# A minibinder's sheet against the helices of a DUF4192 protein

The surface this binder covers is made of helices and the loops beside them. It offers nonpolar side chains, several charged ones, and stretches of exposed backbone. It belongs to a DUF4192 domain-containing protein, and the binder, an 88-residue minibinder, meets it with four strands.

Target sequence: MPDDNTDLLRRLIGDHPDAPADVVQRAASSTSTPLLVAAALLTGDLDLLGRAARHAGTTRDRQLVAVADAHLHGNAELLHVLVRDHLSEHPDHLLAAWIAGRPLPAP

Starting binder sequence: MIEEVIKEIKKAIERVRKEKGTKNLSTMIKPNGSPEYILFTVFFFIKGEIEGYALFKKNKEGYLELAALSASDEELKELIEEIEKILQ

The predicted pose of the binder on its target:
Amino acid sequence: MPDDNTDLLRRLIGDHPDAPADVVQRAASSTSTPLLVAAALLTGDLDLLGRAARHAGTTRDRQLVAVADAHLHGNAELLHVLVRDHLSEHPDHLLAAWIAGRPLPAP
Amino acid sequence: MIEEVIKEIKKAIERVRKEKGTKNLSTMIKPNGSPEYILFTVFFFIKGEIEGYALFKKNKEGYLELAALSASDEELKELIEEIEKILQ
Repeated sequence: MPDDNTDLLRRLIGDHPDAPADVVQRAASSTSTPLLVAAALLTGDLDLLGRAARHAGTTRDRQLVAVADAHLHGNAELLHVLVRDHLSEHPDHLLAAWIAGRPLPAP
Repeated sequence: MIEEVIKEIKKAIERVRKEKGTKNLSTMIKPNGSPEYILFTVFFFIKGEIEGYALFKKNKEGYLELAALSASDEELKELIEEIEKILQ
């Protein structure tokens, strides 16, 4: 893996207090779809999500982007369907579960 | 209503934790969604490390159903499945 962000993303999911800032900082120069997705959710920045989509080379990555897109647009029913479908195929993908647990954006 | 469901999940976790003697377990429960369609994402930590999750959905009959789970080992998987039985 060109970008190994597993430890940082596990710390983010585990609610470590420095992890959100570290994720956003590292995402600034990254091509990692999971890292860019996490940063997009932390900041609400749809440009980061667009970058994540452009670097999504696998079905797993594209599904993750779709989950994040549903979340950032406040589409709760689509979010729930996409998360369930994604996790049925990729049950170890903790980041998708993390997205499911994030509060939806205010209208 | 959301707080009542969180209390139910916490009680089920504590009951199963005690029955199995699970050490160093902590959890985070994160509700998300609208009042009609709420997911409860439960993360399970062993010794401070995230080792699994359970995704519960409140169904139309008002019961919590397990929509997804992941566990790093069989003991944690059994723990999650026992929690599901209590909430079912």

Nothing here is measured at the bench: the structures and the effects of the mutations are all computed predictions. Each mutant is made from, and compared with, the best design so far, which we call the reference. Mutations are always in the binder.

## The face of the sheet

How does Tyr37→Phe alter the interaction between binder and target? The predicted interaction is diminished. In the starting design, Tyr37 on strand 2 rests against the target's Glu77 and His80. Phenylalanine keeps the ring and drops the hydroxyl, and the mutant cannot be placed on the target with confidence. The tyrosine shows no hydrogen bond to the target here, so the contacts leave the loss unexplained.

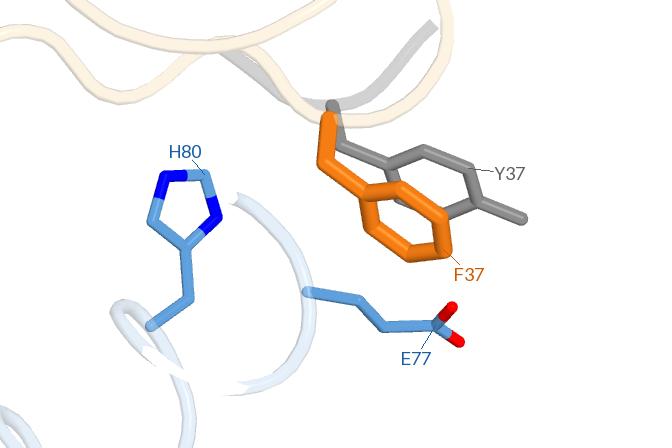
Tyr37→Phe, with the old side chain in gray, the new one in orange, and the target's Glu77 and His80 in blue. In every panel, a dashed line is a polar contact in that particular model; the text goes by what most predictions agree on, which may be fewer bonds.

With Tyr53→Trp, is binding tightened or loosened? Greatly loosened, by the look of the prediction. Tyr53, on strand 3, nestles among the target's Leu87, Pro91, Leu94 and Ala97 and hydrogen-bonds to the backbone of Pro91. With tryptophan, no reliable arrangement emerges. The larger ring may not fit this nonpolar patch, and it has no hydroxyl to offer the backbone.

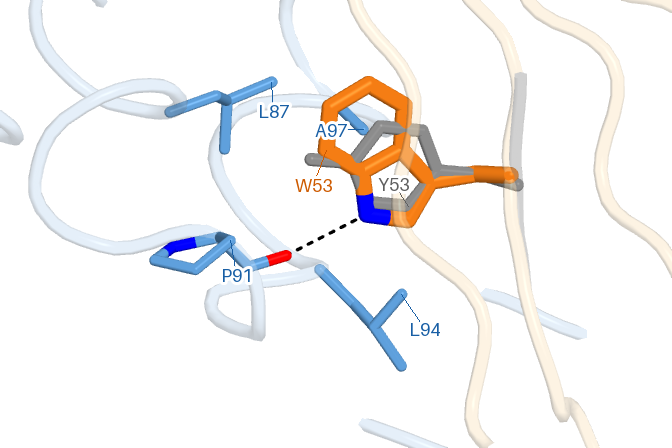
Tyr53→Trp beside the target's Leu87, Pro91, Leu94 and Ala97.

Is binding preserved, improved or reduced following Glu51→Asp/Tyr53→Asp? Predicted binding is sharply reduced, and the binder's position becomes uncertain. Glu51, also on strand 3, only grazes the target's Arg10. Suspicion therefore falls on position 53, where a short, charged side chain replaces a ring in nonpolar surroundings, although this mutant cannot separate the two changes.

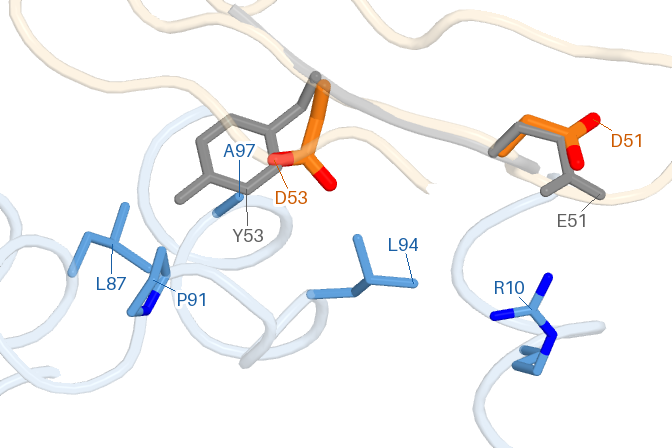
Glu51→Asp/Tyr53→Asp laid onto the reference pose, with the target's Arg10, Leu87, Pro91, Leu94 and Ala97.

Does the Asn32→Gln mutant still hold onto the target as well as before? No, it is predicted to hold on far less well. Asn32, on strand 1, hydrogen-bonds to the target's backbone at Ala100, Arg102 and Leu104, where a helix gives way to a loop. The glutamine mutant finds no convincing placement. Hydrogen bonds are particular about distance and angle, so the extra methylene probably carries the amide past its partners.

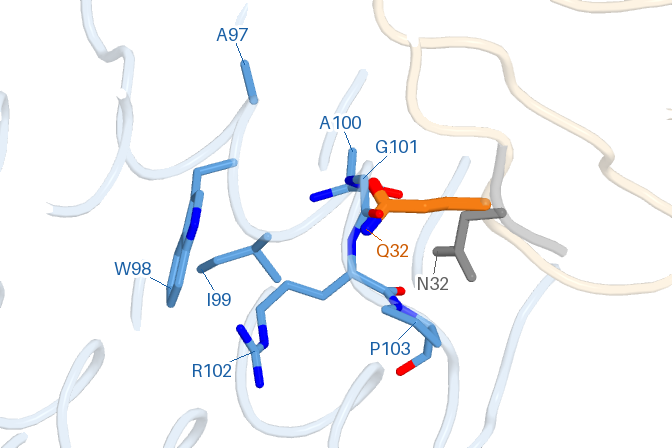
Asn32→Gln laid onto the reference pose, with the target's residues from Ala97 to Pro103.

## Strand 4 and the target's Pro91 loop

Does Ser70→Gly improve binding? Yes, according to the prediction. Ser70 hydrogen-bonds to the backbone of the target's Pro91, whereas glycine hardly reaches that residue, so the contacts alone do not explain the gain. Perhaps removing the side chain lets the strand settle more comfortably beside the loop. This mutant becomes the reference.

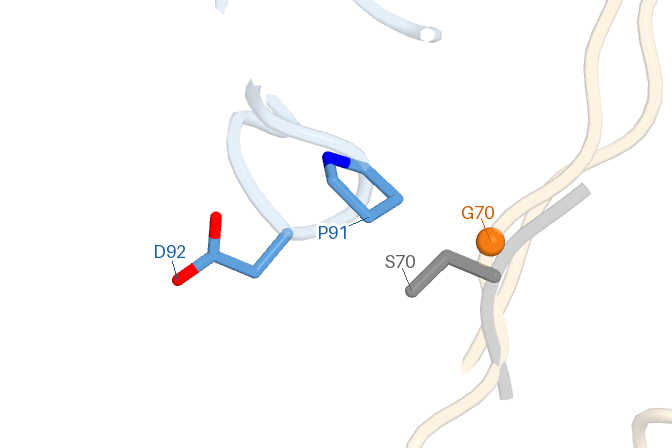
Ser70→Gly next to the target's Pro91 and Asp92.

What does Gly70→Arg do to the interaction? The computed interaction is greatly diminished. Glycine's faint contact with the target's Pro91 gives way to a complex with no dependable geometry. Glycine now ranks above serine and far above arginine, which suggests that there is little room here.

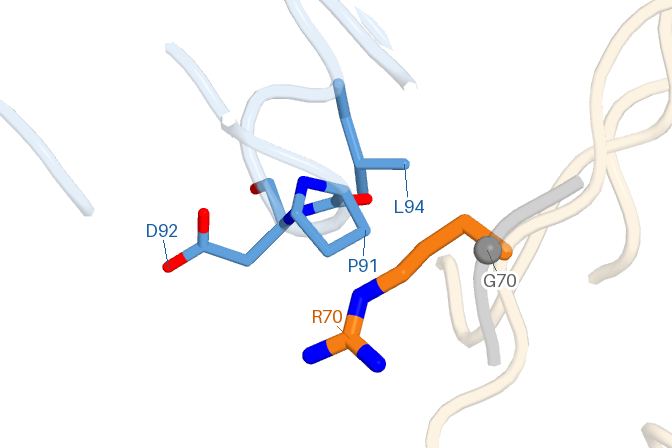
Gly70→Arg with the target's Pro91, Asp92 and Leu94.

One position back, does Leu69→Gly tighten or loosen binding? It loosens it considerably, going by the model. Leucine and glycine alike only brush the target's Pro91, so direct contact offers no explanation. Leucine may instead support the binder's own fold, since glycine gives up side-chain packing and often destabilizes a strand.

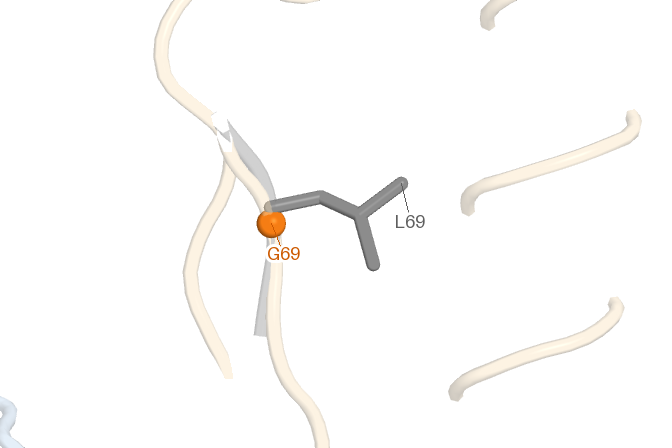
Leu69→Gly, with no target residue near enough to be drawn.

## Along strands 1 to 3

After Lys30→Phe, is binding preserved, improved or reduced? Much reduced, in the prediction. In the current reference, Lys30 on strand 1 forms a salt bridge with the target's Asp15 and lies against its Gly101. The mutant has no clear position on the target. A neutral ring cannot pair with a carboxylate, which makes the missing charge a plausible cause, perhaps along with the added bulk.

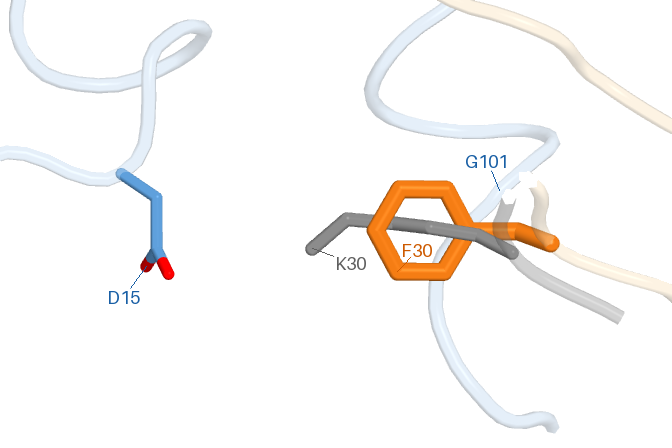
Lys30→Phe near the target's Asp15 and Gly101.

Does the Ile50→Asp mutant hold on as well as the reference? No, its modelled hold is far weaker. Ile50, on strand 3, hydrogen-bonds through its backbone to the target's Arg10 and presses against the target's Ile13 and Leu94. With aspartate, the docking is uncertain. A nearby arginine might seem to invite an acid, but placing a charge against those nonpolar side chains probably costs more than it returns.

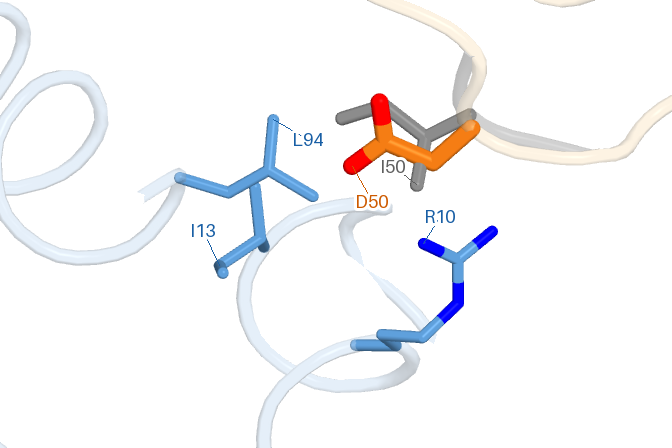
Ile50→Asp laid onto the reference pose, with the target's Arg10, Ile13 and Leu94.

Does Tyr37→Ile/Tyr53→Trp improve binding? No, it makes predicted binding much worse, with no trustworthy placement. In this reference, Tyr37 touches and hydrogen-bonds to the target's Glu77, a bond that isoleucine's side chain cannot make. Tryptophan again replaces the tyrosine lodged by the target's Pro91. That change is damaging alone in the starting design and may be enough to explain this result.

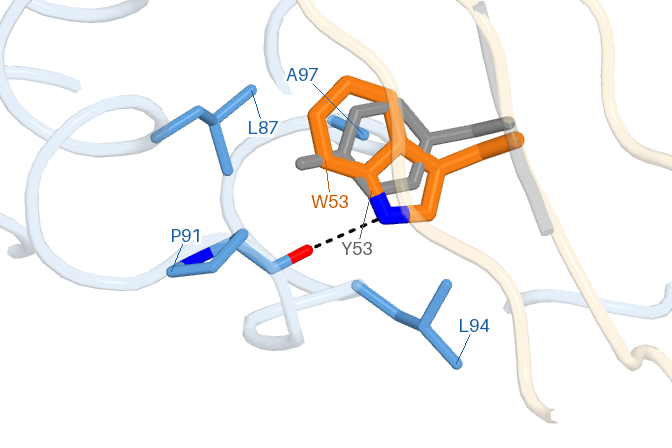
The Tyr53→Trp mutation of this pair, with the target's Leu87, Pro91, Leu94 and Ala97.

How does Thr41→Leu/Tyr53→Trp alter the interaction? It is expected to be severely diminished. Thr41, on strand 2, sits against the target's Gly101, where a longer leucine could crowd the helix. The mutant's geometry is too doubtful to check that idea, and because the binder also loses Tyr53 from its nonpolar patch, we cannot assign leucine a share of the damage.

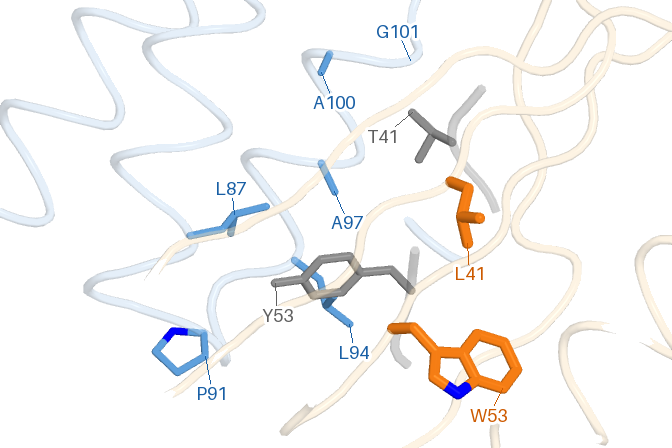
Thr41→Leu/Tyr53→Trp with the target's Leu87, Pro91, Leu94, Ala97, Ala100 and Gly101.

With Asn32→Phe, is binding tightened or loosened? Markedly loosened, as far as the prediction can tell. Asn32 retains its hydrogen bonds to the target's backbone in this reference and also leans on the target's Arg102 and Pro103. A phenyl ring cannot form those bonds, and the mutant settles into no definite pose. Together with glutamine, this suggests that both length and polarity matter.

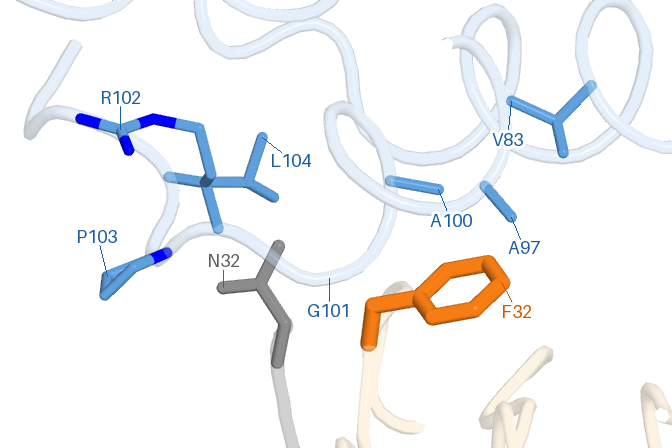
Asn32→Phe with the target's Val83, Ala97 and the stretch from Ala100 to Leu104.

## Around the target's His80 helix and flanking loops

Is binding preserved, improved or reduced following Ala68→Leu? Reduced, in the model. Ala68, on strand 4, touches the target's Leu87, and leucine keeps that contact while also reaching the target's Arg84. Extra contact need not mean a better fit: the larger side chain may crowd the helix.

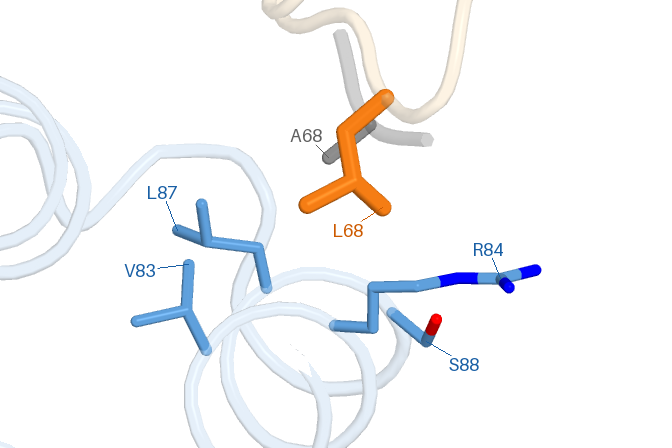
Ala68→Leu facing the target's Val83, Arg84, Leu87 and Ser88.

Does the Gly33→Glu mutant still hold onto the target as well as before? Yes, and it is predicted to hold far better. Gly33, on strand 1, skims the target's Leu104, while glutamate makes no consistent contact with the target. Elsewhere, the binder's Met28 gains contact with the target's Gly14. The binder's Tyr37 comes to rest on the target's Ala76 and hydrogen-bonds to its backbone instead of to Glu77. Meanwhile, the binder's Asn32 loses its contact with the target's Pro103 and its bond to Leu104.

These exchanges do not readily explain so large a gain. The effect may be indirect, with the strand becoming steadier once a flexible glycine is replaced. Glu33 joins Gly70 in the reference.

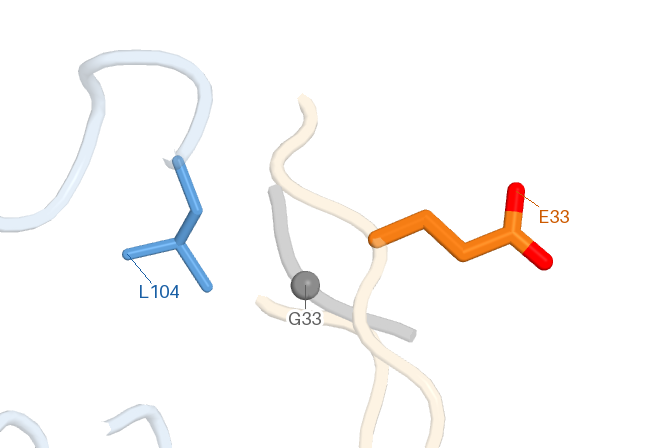
Gly33→Glu near the target's Leu104.

Does Phe45→Ile improve binding? No, it is roughly neutral in the prediction. Phe45, on strand 2, covers the target's Gly14, and isoleucine finds no lasting contact. The binder's Tyr53 gains packing against the target's Leu94, while its Ile50 loses packing against the target's Arg10. The ring seems dispensable, but with no clear advantage to the change, the reference keeps Phe45.

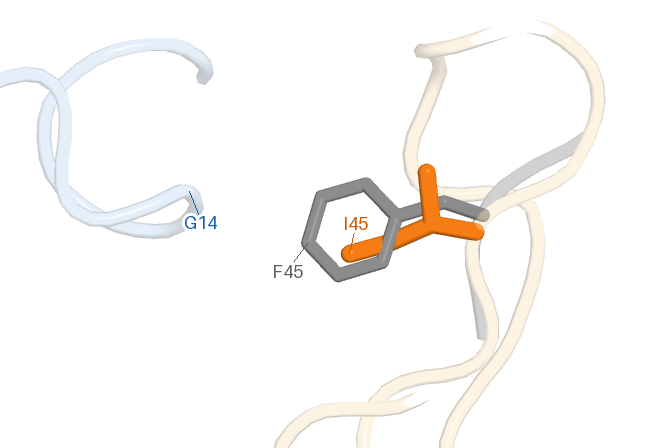
Phe45→Ile beside the target's Gly14.

How does Tyr37→Phe/Ala67→Ile change the interaction? The predicted interaction is enhanced. Phe37 gives up the tyrosine's hydrogen bond to the target's Ala76, but stays against Ala76 and His80 and adds contact with Glu77. On strand 4, Ile67 meets the target's Arg84, as alanine does, with more nonpolar surface to offer. The binder's Asn32 recovers its bond to the target's Leu104 and its contact with Arg102. The binder's Thr41 gains the target's Ala97, while its Leu39 loses the target's Ala100.

Recall that Tyr37→Phe alone ranks worse in the starting design. Ile67 may be compensating, or the intervening mutations may have changed what suits position 37; neither member of the pair is tested alone in this background. Both are carried forward.

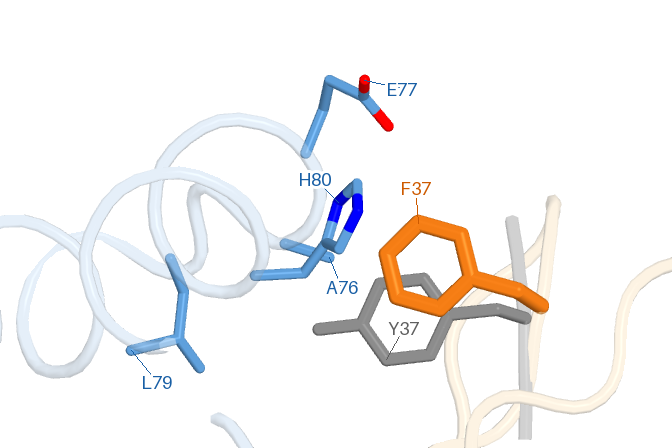
The Tyr37→Phe mutation of this pair, with the target's Ala76, Glu77, Leu79 and His80.

With Asn32→Asp/Thr41→Leu, is binding tightened or loosened? Greatly loosened, by the look of the model, and the binder sits differently. Asp32 leaves the asparagine's backbone partners for a salt bridge with the target's Arg10 and contact with its Leu94. Position 41 moves from the target's Ala97 to its Leu87 and Leu94. Aspartate lacks the amide's hydrogen-bond donor and leucine adds bulk, so either could dislodge the original arrangement. The reference stands.

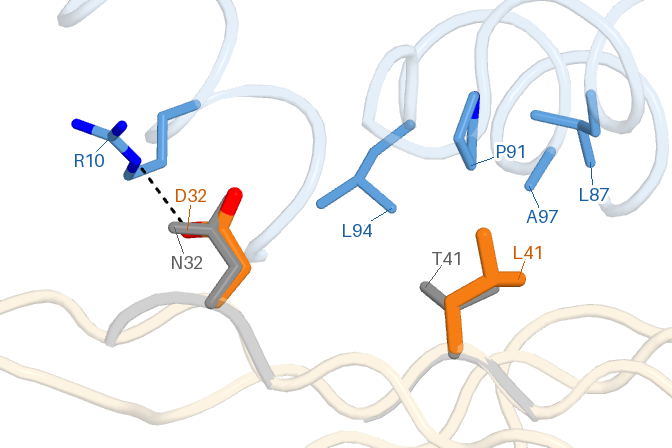
Asn32→Asp/Thr41→Leu, with the old binder laid onto the new pose beside the target's Arg10, Leu87, Pro91, Leu94 and Ala97.

## The whole interface

The best design of the series carries Gly33→Glu/Tyr37→Phe/Ala67→Ile/Ser70→Gly. It ranks far above the start, and its interface is predicted with confidence.

Final binder sequence: MIEEVIKEIKKAIERVRKEKGTKNLSTMIKPNESPEFILFTVFFFIKGEIEGYALFKKNKEGYLELIALGASDEELKELIEEIEKILQ

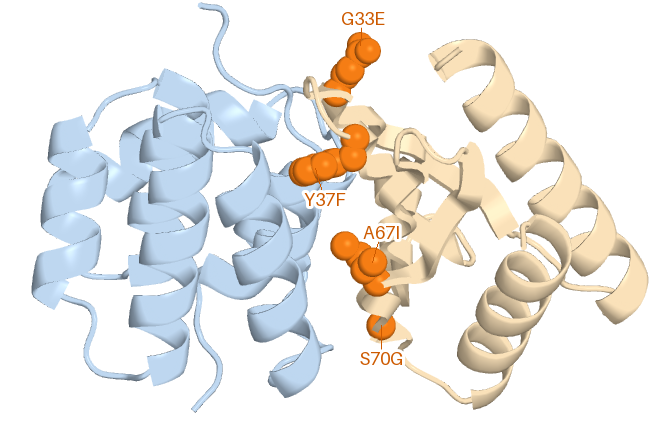
The final complex, with the target in pale blue, the binder in pale orange, and the side chains that differ from the start as orange spheres.

So what does this target want from a binder? The predictions favor tyrosine at position 53, filling a nonpolar patch while bonding to the target's Pro91, and asparagine at 32, matched to the target's backbone at Ala100, Arg102 and Leu104. They also favor lysine at 30 opposite the target's Asp15, and a nonpolar side chain at 50 against the target's Ile13 and Leu94. The binder's Phe43 lies against the target's Ile13, Ala97 and Trp98, though no mutant tests it.

Around these contacts, the predictions prefer small residues at binder positions 68 and 70, leucine over glycine at 69, and glutamate over glycine at 33, the last two apparently for indirect reasons. Phe37 and Ile67 are favored as a pair, and position 45 tolerates isoleucine. The changes to avoid, on the computed evidence, are added bulk at 32, 53, 68 or 70, an acid against the nonpolar patches, and a ring in place of the charge at 30. Leucine at 41 appears only in poorly ranked pairs, so threonine remains the better-supported choice.